# Reading a minibinder interface, mutation by mutation

The target is a putative polyketide cyclase from Bacillota, or possibly one domain of it: MIIDLTTKVCQEEIEEWLNTKENKYIASGHIGTHLDTYLKSSIPLEYFKCKGVLIDVSEFANKREIEIKDVKHVDISQNSFILFRTSQIEKYRYGSKEYFHNHPQLSQELINYLINKKVNFIGIDCAGIRRGEEHGPADILCEENGIYVIENLCELNKIASSNFTVYTMWLDDSIATGLKCRVIVEQ

The starting design is a 93-residue minibinder: MKKKTDNMSVAVNSTGTVFIFSSDIPLDGEFSSLEAAAKKLQELIKKGAIVKDENDNELSEEEVSELIKKEFEETKKNGKKVGIIRLKVIKEE

Computed backbone of the complex, before any changes:
């Protein structure tokens, strides 16, 4: 079974945001499902196929940060794609103020824990793993360690198997800090 | 008197590109030079904002420029890909 985790962006859904933002950031790829590469890293091609791990935190992610205790019992292997389902994109239309406002976060300790596990990707169905001024530094810390953050995923609620593969295809662009990517689950 | 404190992170990479992240705008700016990034912060000060470092020291227009240059030099000296400066920006409401 194939699940497309890639958020479809259409003008009608994000028109307000497009009218209030500089097009430079959109042209740099920071829209929809994308992969942040502030250091303009070249991602190893073998990352395109990863074992997936789903962490469903939708029951509490709007109330507190996601912490190590929330993943402690999950076997997280090296080179995996860790997916956090917060349900933010299920509750709020992509591009709305509500979608971006006060979105869920991973604790800094959890981010460091995942770095030590040597995963390939951290994916989330909201606008990042940290908010505001902490967003960029968190993505950069991951990137420095060969770990790439993928934001604005969707359809994580459709992943039903504990054994699944994630295919990630990105556009390698040496001038962009956000790489558009397609993310597909085979379960 | 109402004052707002906004937190800001300034990332300087080893090639001199600077990113600014703020409380309200996760990517508030990308600058191809240290001077362009410094000018952005200096404009805030000119408009009456108080910019403080992580030790709560108020920074002048010259000091924000020197702080960015210093972080760039330390980043290169230590072989790091990026250096992070944390600032507080205090504005009147």
């Amino acid at each position: 079974m194939i699940i497309d985790l890639t958020t479809k962006v259409c003008q009608e859904e994000i028109e307000e945001w497009l009218n209030t933002k500089e097009n430079k950031y959109i042209a740099s790829g920071h829209i929809g499902t994308h992969l942040d590469t502030y250091l303009k890293s070249s991602i190893p091609l073998e990352y395109f196929k990863c074992k997936g791990v789903l962490i469903d935190v939708s029951e509490f992610a709007n109330k507190r940060e996601i912490e190590i205790k929330d993943v402690k019992h999950v076997d997280i292997s090296q080179n995996s794609f860790i997916l956090f389902r917060t349900s933010q994109i299920e509750k709020y239309r992509y591009g709305s103020k509500e979608y971006f406002h006060n979105h869920p976060q991973l604790s800094q300790e959890l981010i460091n824990y995942l770095i030590n596990k040597k995963v390939n990707f951290i994916g989330i169905d909201c606008a990042g793993i940290r908010r505001g001024e902490e967003h960029g530094p968190a993505d950069i810390l991951c990137e420095e360690n060969g770990i790439y953050v993928i934001e604005n995923l969707c359809e994580l609620n459709k992943i039903a198997s504990s054994n699944f593969t994630v295919y990630t295809m990105w556009l390698d662009d040496s001038i962009a800090t956000g790489l558009k990517c397609r993310v597909i689950v085979e379960q | 008197m109402k004052k707002k404190t906004d937190n800001m992170s300034v990332a300087v990479n080893s090639t001199g590109t600077v990113f600014i992240f703020s409380s309200d705008i996760p990517l508030d700016g990308e600058f191809s030079s240290l001077e362009a990034a410094a000018k952005k912060l200096q404009e805030l000060i000119k408009k009456g904002a108080i910019v403080k470092d992580e030790n709560d020291n108020e920074l002048s227009e010259e000091e924000v420029s020197e702080l960015i240059k210093k972080e760039f030099e330390e980043t290169k000296k230590n072989g790091k890909k990026v250096g992070i400066i944390r600032l507080k920006v205090i504005k009147e409401e």

The site includes the target's loop residues Y38, L39 and K40, a second loop carrying G132 and E133, and the helix that follows it, with G136, P137 and I140. Target residues K21 to I26 and T177 also line the site. The starting binder lays its β-strands against this surface, with F19 on target Y38 and F21 among target Y38, E133, G136, P137 and I140.

All the structures and binding outcomes here come from computation, and none has been measured. Each trial mutates the binder and is compared with the best design so far.

## Trial 1: N7→R and F19→H

What happens when N7 on the binder's first strand becomes arginine and F19 on its second becomes histidine? Predicted affinity increases. R7 packs on target E133 as N7 did, now bringing a positive charge near that acid, although no salt bridge appears. H19 keeps the old phenylalanine's contact with target Y38 but gives up T177. Charge complementarity may explain the gain, but the two mutations cannot be separated. Both are carried forward.

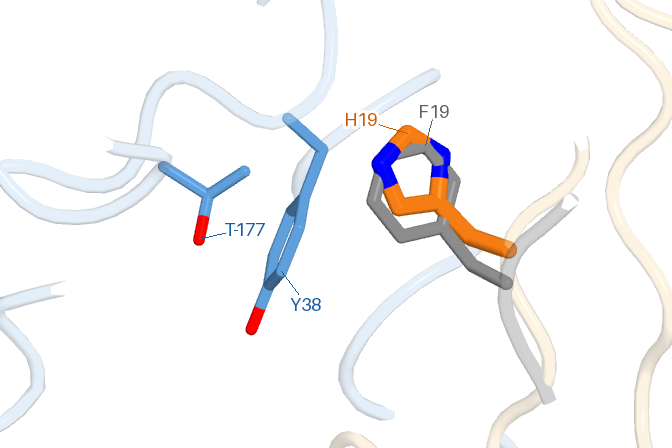
F19→H beside target Y38 and T177, with the old side chain in gray, the new one in orange and target residues in blue. Only one of the repeated predictions is pictured each time, with dashes for its possible hydrogen bonds; some don't hold up in repeat predictions, and the text doesn't count them.

## Trial 2: F21→N and E43→S

How does the binder fare with asparagine at strand position 21 and serine at helix position 43? Predicted binding is reduced, and the complex no longer has a reliable arrangement. F21 lay against target Y38, E133, G136, P137 and I140, whereas E43 had no steady partner on the target. A small amide may leave that largely nonpolar patch underfilled, though the helix mutation could also contribute.

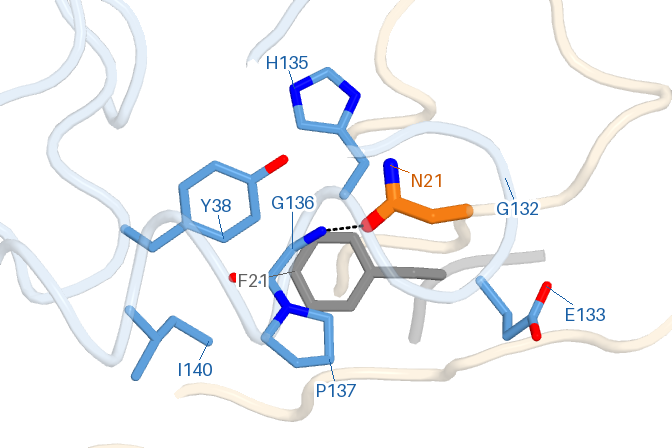
F21→N with target Y38, E133, G136, P137 and I140.

## Trial 3: S23→T

Does one extra methyl group matter at binder loop position 23? It is predicted to be deleterious. Serine only grazes target G132 and E133, and threonine does the same, so the contacts do not explain the loss. Branching close to the backbone can restrict a loop's shape, which is one possibility.

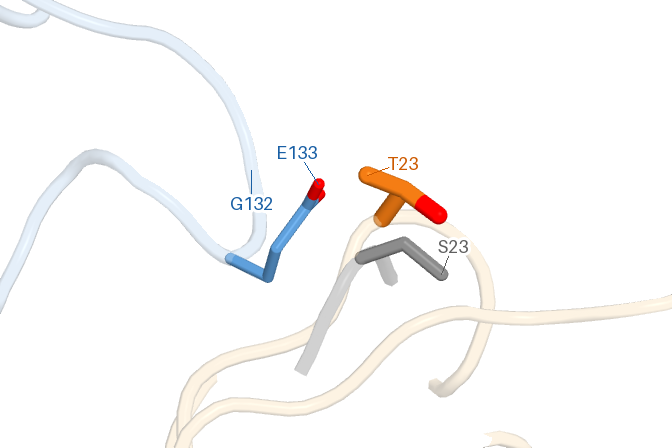
S23→T next to target G132 and E133.

## Trial 4: S23→K and E30→Y

What about lysine at that loop position, with tyrosine replacing E30 on the third strand? Predicted affinity is lower, and the binder's placement becomes uncertain. S23 only brushed the target, but E30 formed a salt bridge with target K40, which an uncharged tyrosine cannot do. That loss may matter, as may the lysine, since neither replacement for S23 has been part of an improvement.

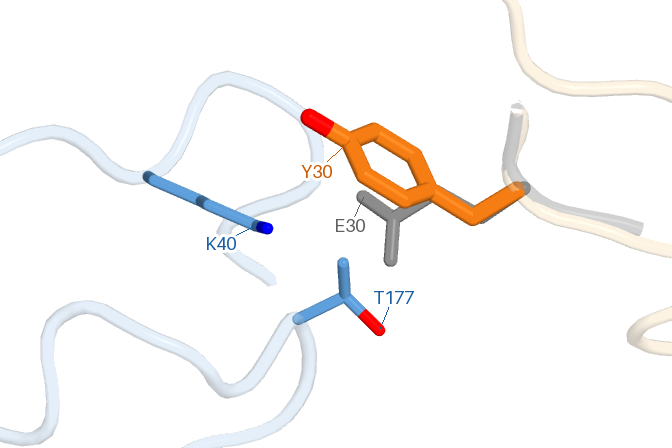
E30→Y with target K40 and T177, the variant overlaid on the earlier design's pose.

## Trial 5: F21→L and D28→S

Can leucine stand in for F21 while loop residue D28 becomes serine? Predicted affinity decreases sharply, with no dependable binding mode. D28 was only in light contact with target K24, while F21 covered the patch between target Y38 and I140. Leucine is hydrophobic too, but smaller and not flat, so it may cover that patch poorly. The serine's share of the loss is unknown.

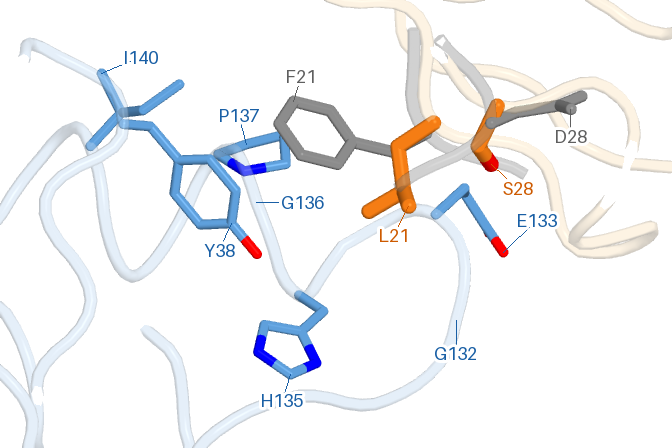
F21→L and D28→S with target Y38, G136, P137 and I140, shown on the earlier design's pose.

## Trial 6: A11→L and F21→N

What if F21→N comes with leucine in place of A11 on the first strand? Predicted binding is greatly improved. A11 scarcely reached target I140, but L11 packs on Y38, G136 and I140, taking over much of the surface F21 covered. N21 makes a hydrogen bond to the backbone of target G136. The binder shifts, gaining a hydrogen bond from its T17 to target K40 and losing the backbone bond between its S22 and target E133.

The same asparagine was part of a loss in trial 2, which suggests that it suits this site when another residue supplies the hydrophobic bulk. Both mutations are kept.

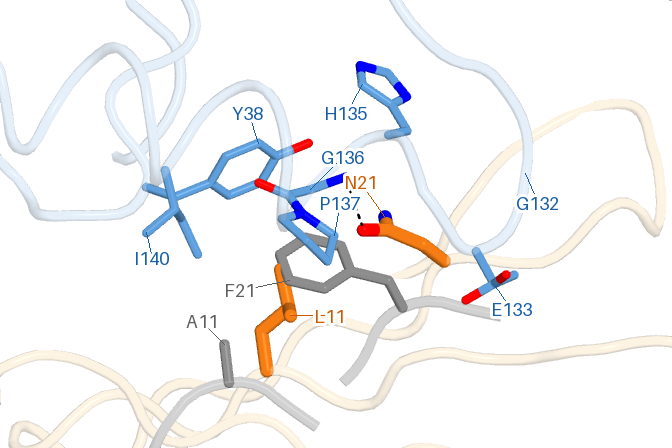
A11→L and F21→N with target Y38, G136, P137 and I140.

## Trial 7: E30→N

How does a shorter, neutral side chain do at binder position 30? It is predicted to be beneficial. In the shifted pose, E30 was hydrogen bonded to target T177 and no longer paired with K40. N30 instead packs on target I26 and makes a backbone-to-backbone hydrogen bond with target N23, while binder S32 gains its own bond to N23. The compact amide probably lets the third strand settle against this stretch of the target. N30 joins the best design so far.

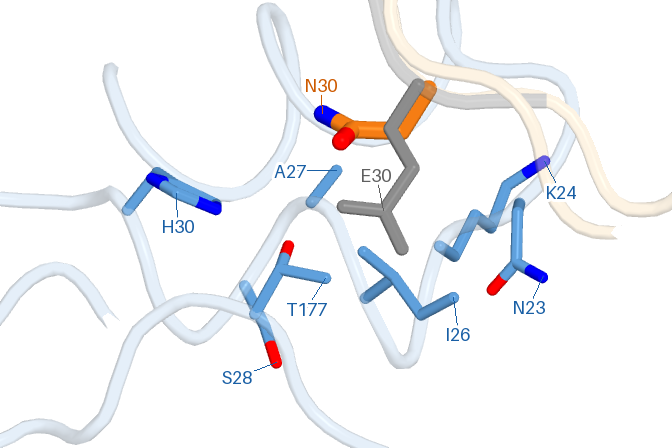
E30→N among target N23, I26, A27 and T177.

## Trial 8: K81→R and V82→A

What follows from arginine at loop position 81 and alanine at the adjoining strand position 82? The pair is expected to hurt badly, and no clear docking emerges. Binder K81 packed on target L39, and V82 on both L39 and I140. Arginine keeps the charge but changes the shape, while alanine removes most of a hydrophobic side chain. Either could disturb the packing around L39.

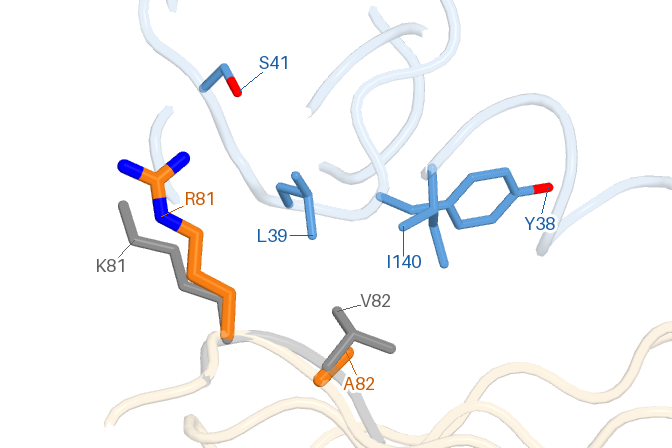
K81→R and V82→A near target L39 and I140, superimposed on the earlier design's pose.

## Trial 9: K81→A

And if K81 alone is mutated, this time to alanine? Predicted affinity is much lower, and the binder again lacks a well-defined position. With only one mutation, the loss belongs to position 81. Lysine has a long hydrocarbon stem beneath its charge, and this stem plausibly provides packing on target L39 that alanine is too short to replace.

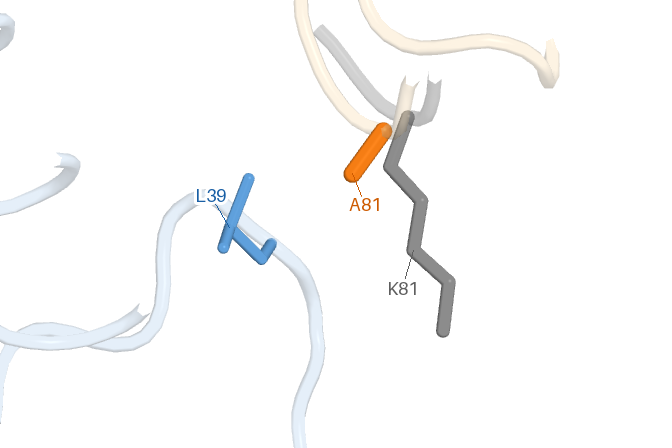
K81→A beside target L39, with the variant placed in the earlier design's pose.

## Trial 10: F31→L and A36→R

How do leucine at strand position 31 and arginine at helix position 36 affect the binder? Predicted binding is strongly reduced, leaving the structure of the complex in doubt. Both F31 and A36 packed on target E22. Arginine might seem a natural partner for that acid, but it may not fit where alanine sat, and leucine lacks the broad face of the ring. The trial cannot tell these explanations apart.

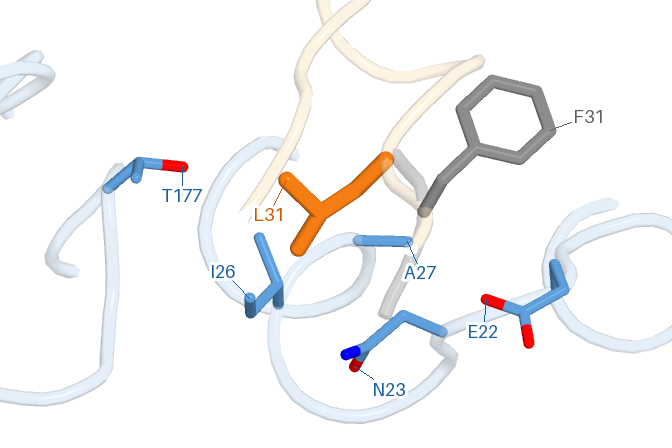
F31→L with target E22, N23 and I26, overlaid on the earlier design's pose.

## Trial 11: F31→Q and R86→E

What happens with glutamine at position 31 and a charge reversal at position 86 on the fifth strand? Predicted affinity decreases greatly, and no trustworthy pose is found. The binder gives up the ring that lay on target E22. R86 only skimmed target E133 and P137, but a glutamate there could repel E133. Both trials that remove F31 point toward keeping it, though neither tests it alone.

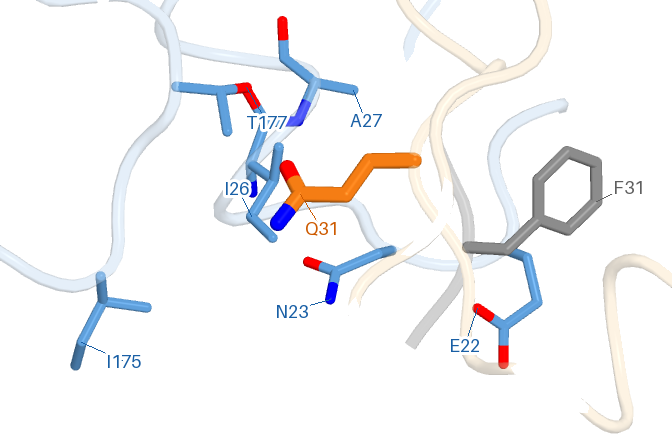
F31→Q with target E22, N23 and I26, drawn in the earlier design's pose.

## Trial 12: S22→E and R86→Y

Where do glutamate at loop position 22 and tyrosine at position 86 take the design? They are predicted to be highly deleterious. The new glutamate grazes target G132 just as serine did, while Y86 packs on target P137, which arginine hardly reached. The binder moves, bringing its P26 onto target F100 and its L27 onto target W17 and H30.

In exchange, binder N13 and T17 lose their contacts with target K40, and binder N21 loses its bond to G136. The new packing apparently does not make up for these.

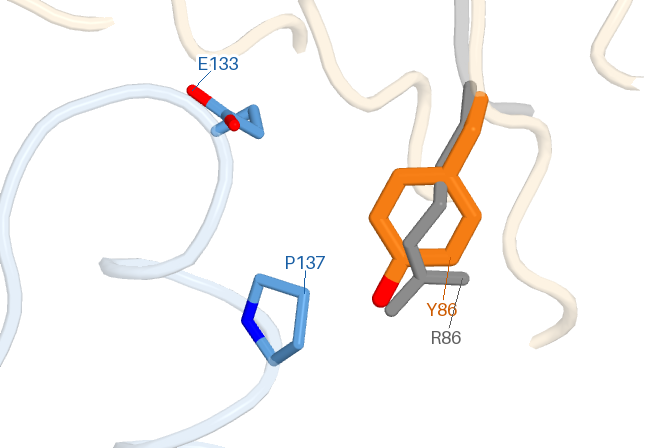
R86→Y beside target E133 and P137.

## Trial 13: L11→V and S32→P

How does valine at position 11 fare together with proline at loop position 32? Predicted affinity is far lower, with no settled placement on the target. L11 reached target Y38, G136 and I140, and valine is a carbon shorter. S32 hydrogen bonded to target E22 and N23, using its backbone as well for E22. Proline has neither a hydroxyl nor a backbone NH, so two separate parts of the interface may suffer.

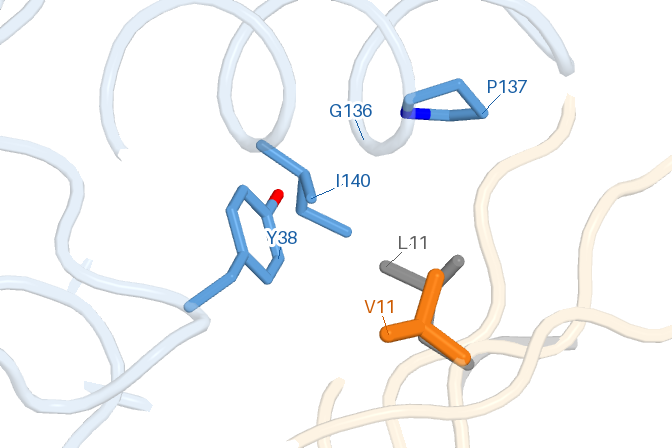
L11→V with target Y38, G136, P137 and I140.

## Trial 14: N30→E and I84→L

What comes of returning position 30 to glutamate while I84 on the fifth strand becomes leucine? Predicted binding is reduced. E30 still packs on target I26 and regains the hydrogen bond to T177, but the backbone bond to target N23 is gone. L84 rests on target P137 as isoleucine did. The result agrees with trial 7 in favoring asparagine, although the leucine may add a cost of its own.

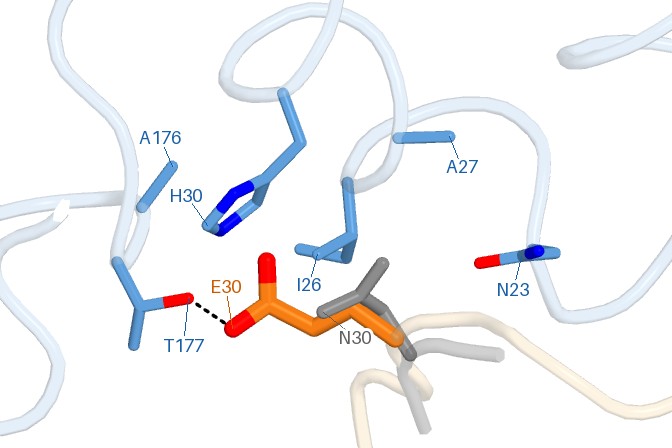
N30→E among target N23, I26 and T177.

## Trial 15: R7→Q and L11→R

What if the first strand carries glutamine at position 7 and arginine at position 11? Predicted affinity decreases steeply, and the binding mode is unresolved. R7 lay on target E133, and glutamine removes the positive charge there. Arginine at 11 introduces a charge where leucine packed on target Y38, G136 and I140. Burying it in that mostly nonpolar patch is probably costly, but both mutations could contribute.

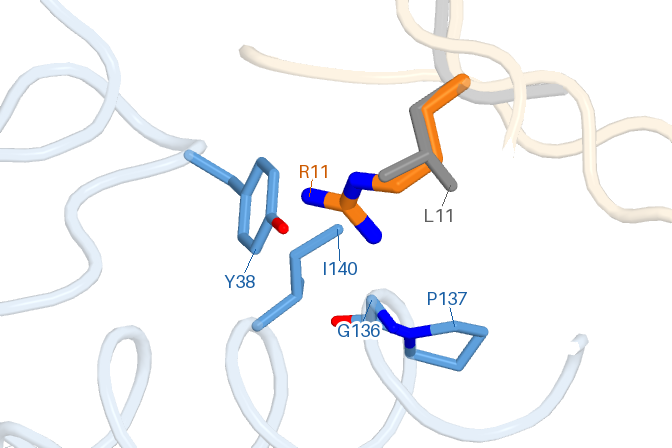
L11→R with target Y38, G136 and I140, superimposed on the earlier design's pose.

## Trial 16: M8→E and L11→A

How does the binder respond when M8 becomes glutamate and position 11 returns to alanine? The combination is expected to hurt greatly, and the binder cannot be placed with confidence. M8 had only a glancing contact with target E133, which a glutamate might repel. With A11 and N21 together, neither position offers bulk to the patch around target Y38 and I140. Trial 2 had the same pairing, which supports the idea that N21 relies on L11.

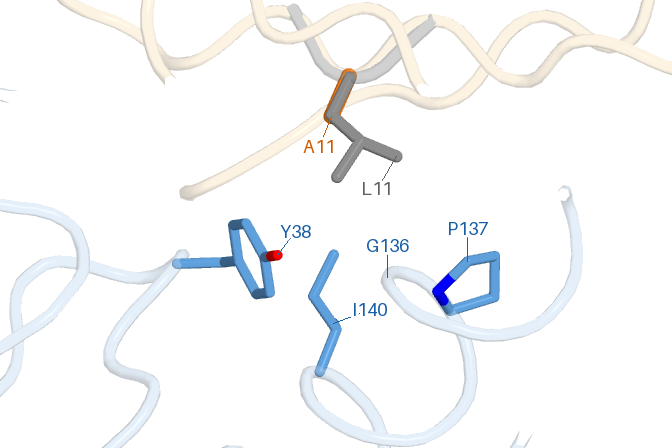
L11→A with target Y38, G136 and I140, shown in the earlier design's pose.

## Trial 17: S9→I

What does a larger, hydrophobic side chain do at position 9 on the first strand? Predicted affinity is much lower. S9 packed on target E133 and P137 and hydrogen bonded to the backbone of E133. With isoleucine the binder adopts a different pose, in which I9 merely brushes target E144. The original spot appears to need a small side chain that can donate a hydrogen bond.

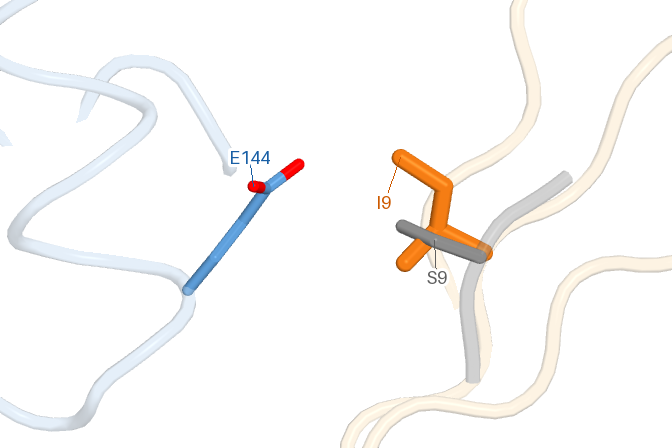
S9→I near target E144, with the old binder laid onto the new pose.

## Trial 18: T15→L and T17→S

What is the effect of leucine at loop position 15 and serine at strand position 17? Predicted binding is greatly reduced. Both threonines hydrogen bonded to target K40, and T17 also packed on target I26. L15 has no lasting contact with the target, and S17 only just reaches K40. Binder N13 also loses its packing on K40 and its bond to the backbone of target Y38. These residues seem to work as a network, though the responsible mutation is not isolated.

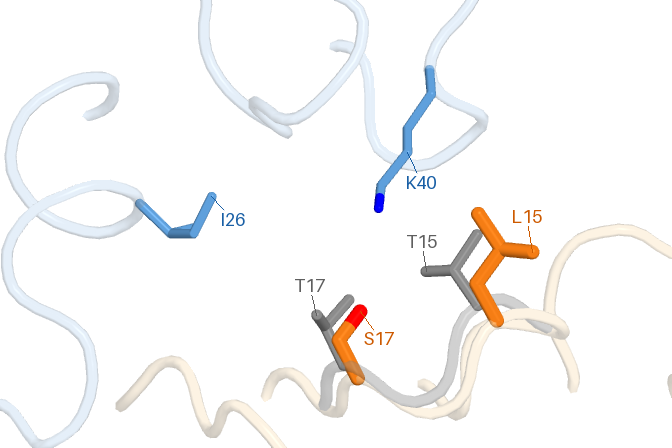
T15→L and T17→S with target I26 and K40.

## What this target wants from a binder

The best design overall comes from trial 7 and carries N7→R, A11→L, F19→H, F21→N and E30→N. Its interface is modelled with confidence, and its predicted affinity is much higher than that of the starting design.

Its sequence is: MKKKTDRMSVLVNSTGTVHINSSDIPLDGNFSSLEAAAKKLQELIKKGAIVKDENDNELSEEEVSELIKKEFEETKKNGKKVGIIRLKVIKEE

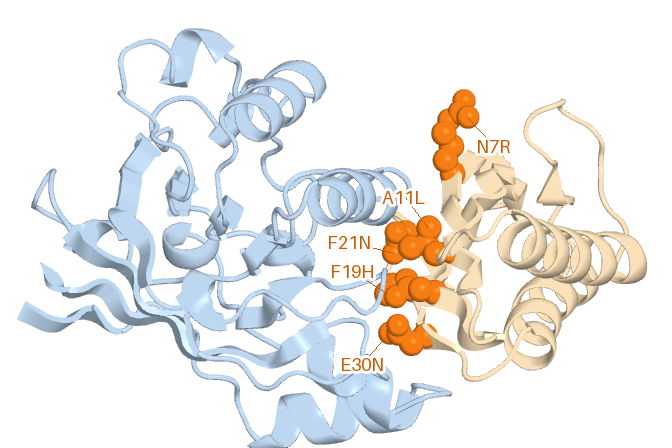
The whole final complex, with the target in pale blue, the binder in pale orange and side chains that differ from the start as orange spheres.

At the center, the predictions favor hydrophobic bulk against target Y38, G136 and I140. Binder L11 supplies it, with H19 also on Y38 and N21 bonded to the backbone of G136. Near target E133 they favor a small hydrogen bond donor, serine, at position 9, and possibly a positive charge at position 7.

Around target K40, the predictions favor keeping the polar group of binder N13, T15 and T17. Along target E22, N23 and I26, they favor a compact amide at position 30, supported by F31, S32 and the small A36. Binder K81, V82 and I84 complete the packing on target L39, I140 and P137.

The clearest mutations to avoid, each predicted to hurt on its own, are S9→I, K81→A and, less severely, S23→T. The paired trials also argue against shrinking or charging position 11, removing the ring at 31, placing proline at 32, and trading the hydrogen bonds to target K40 and G136 for packing elsewhere.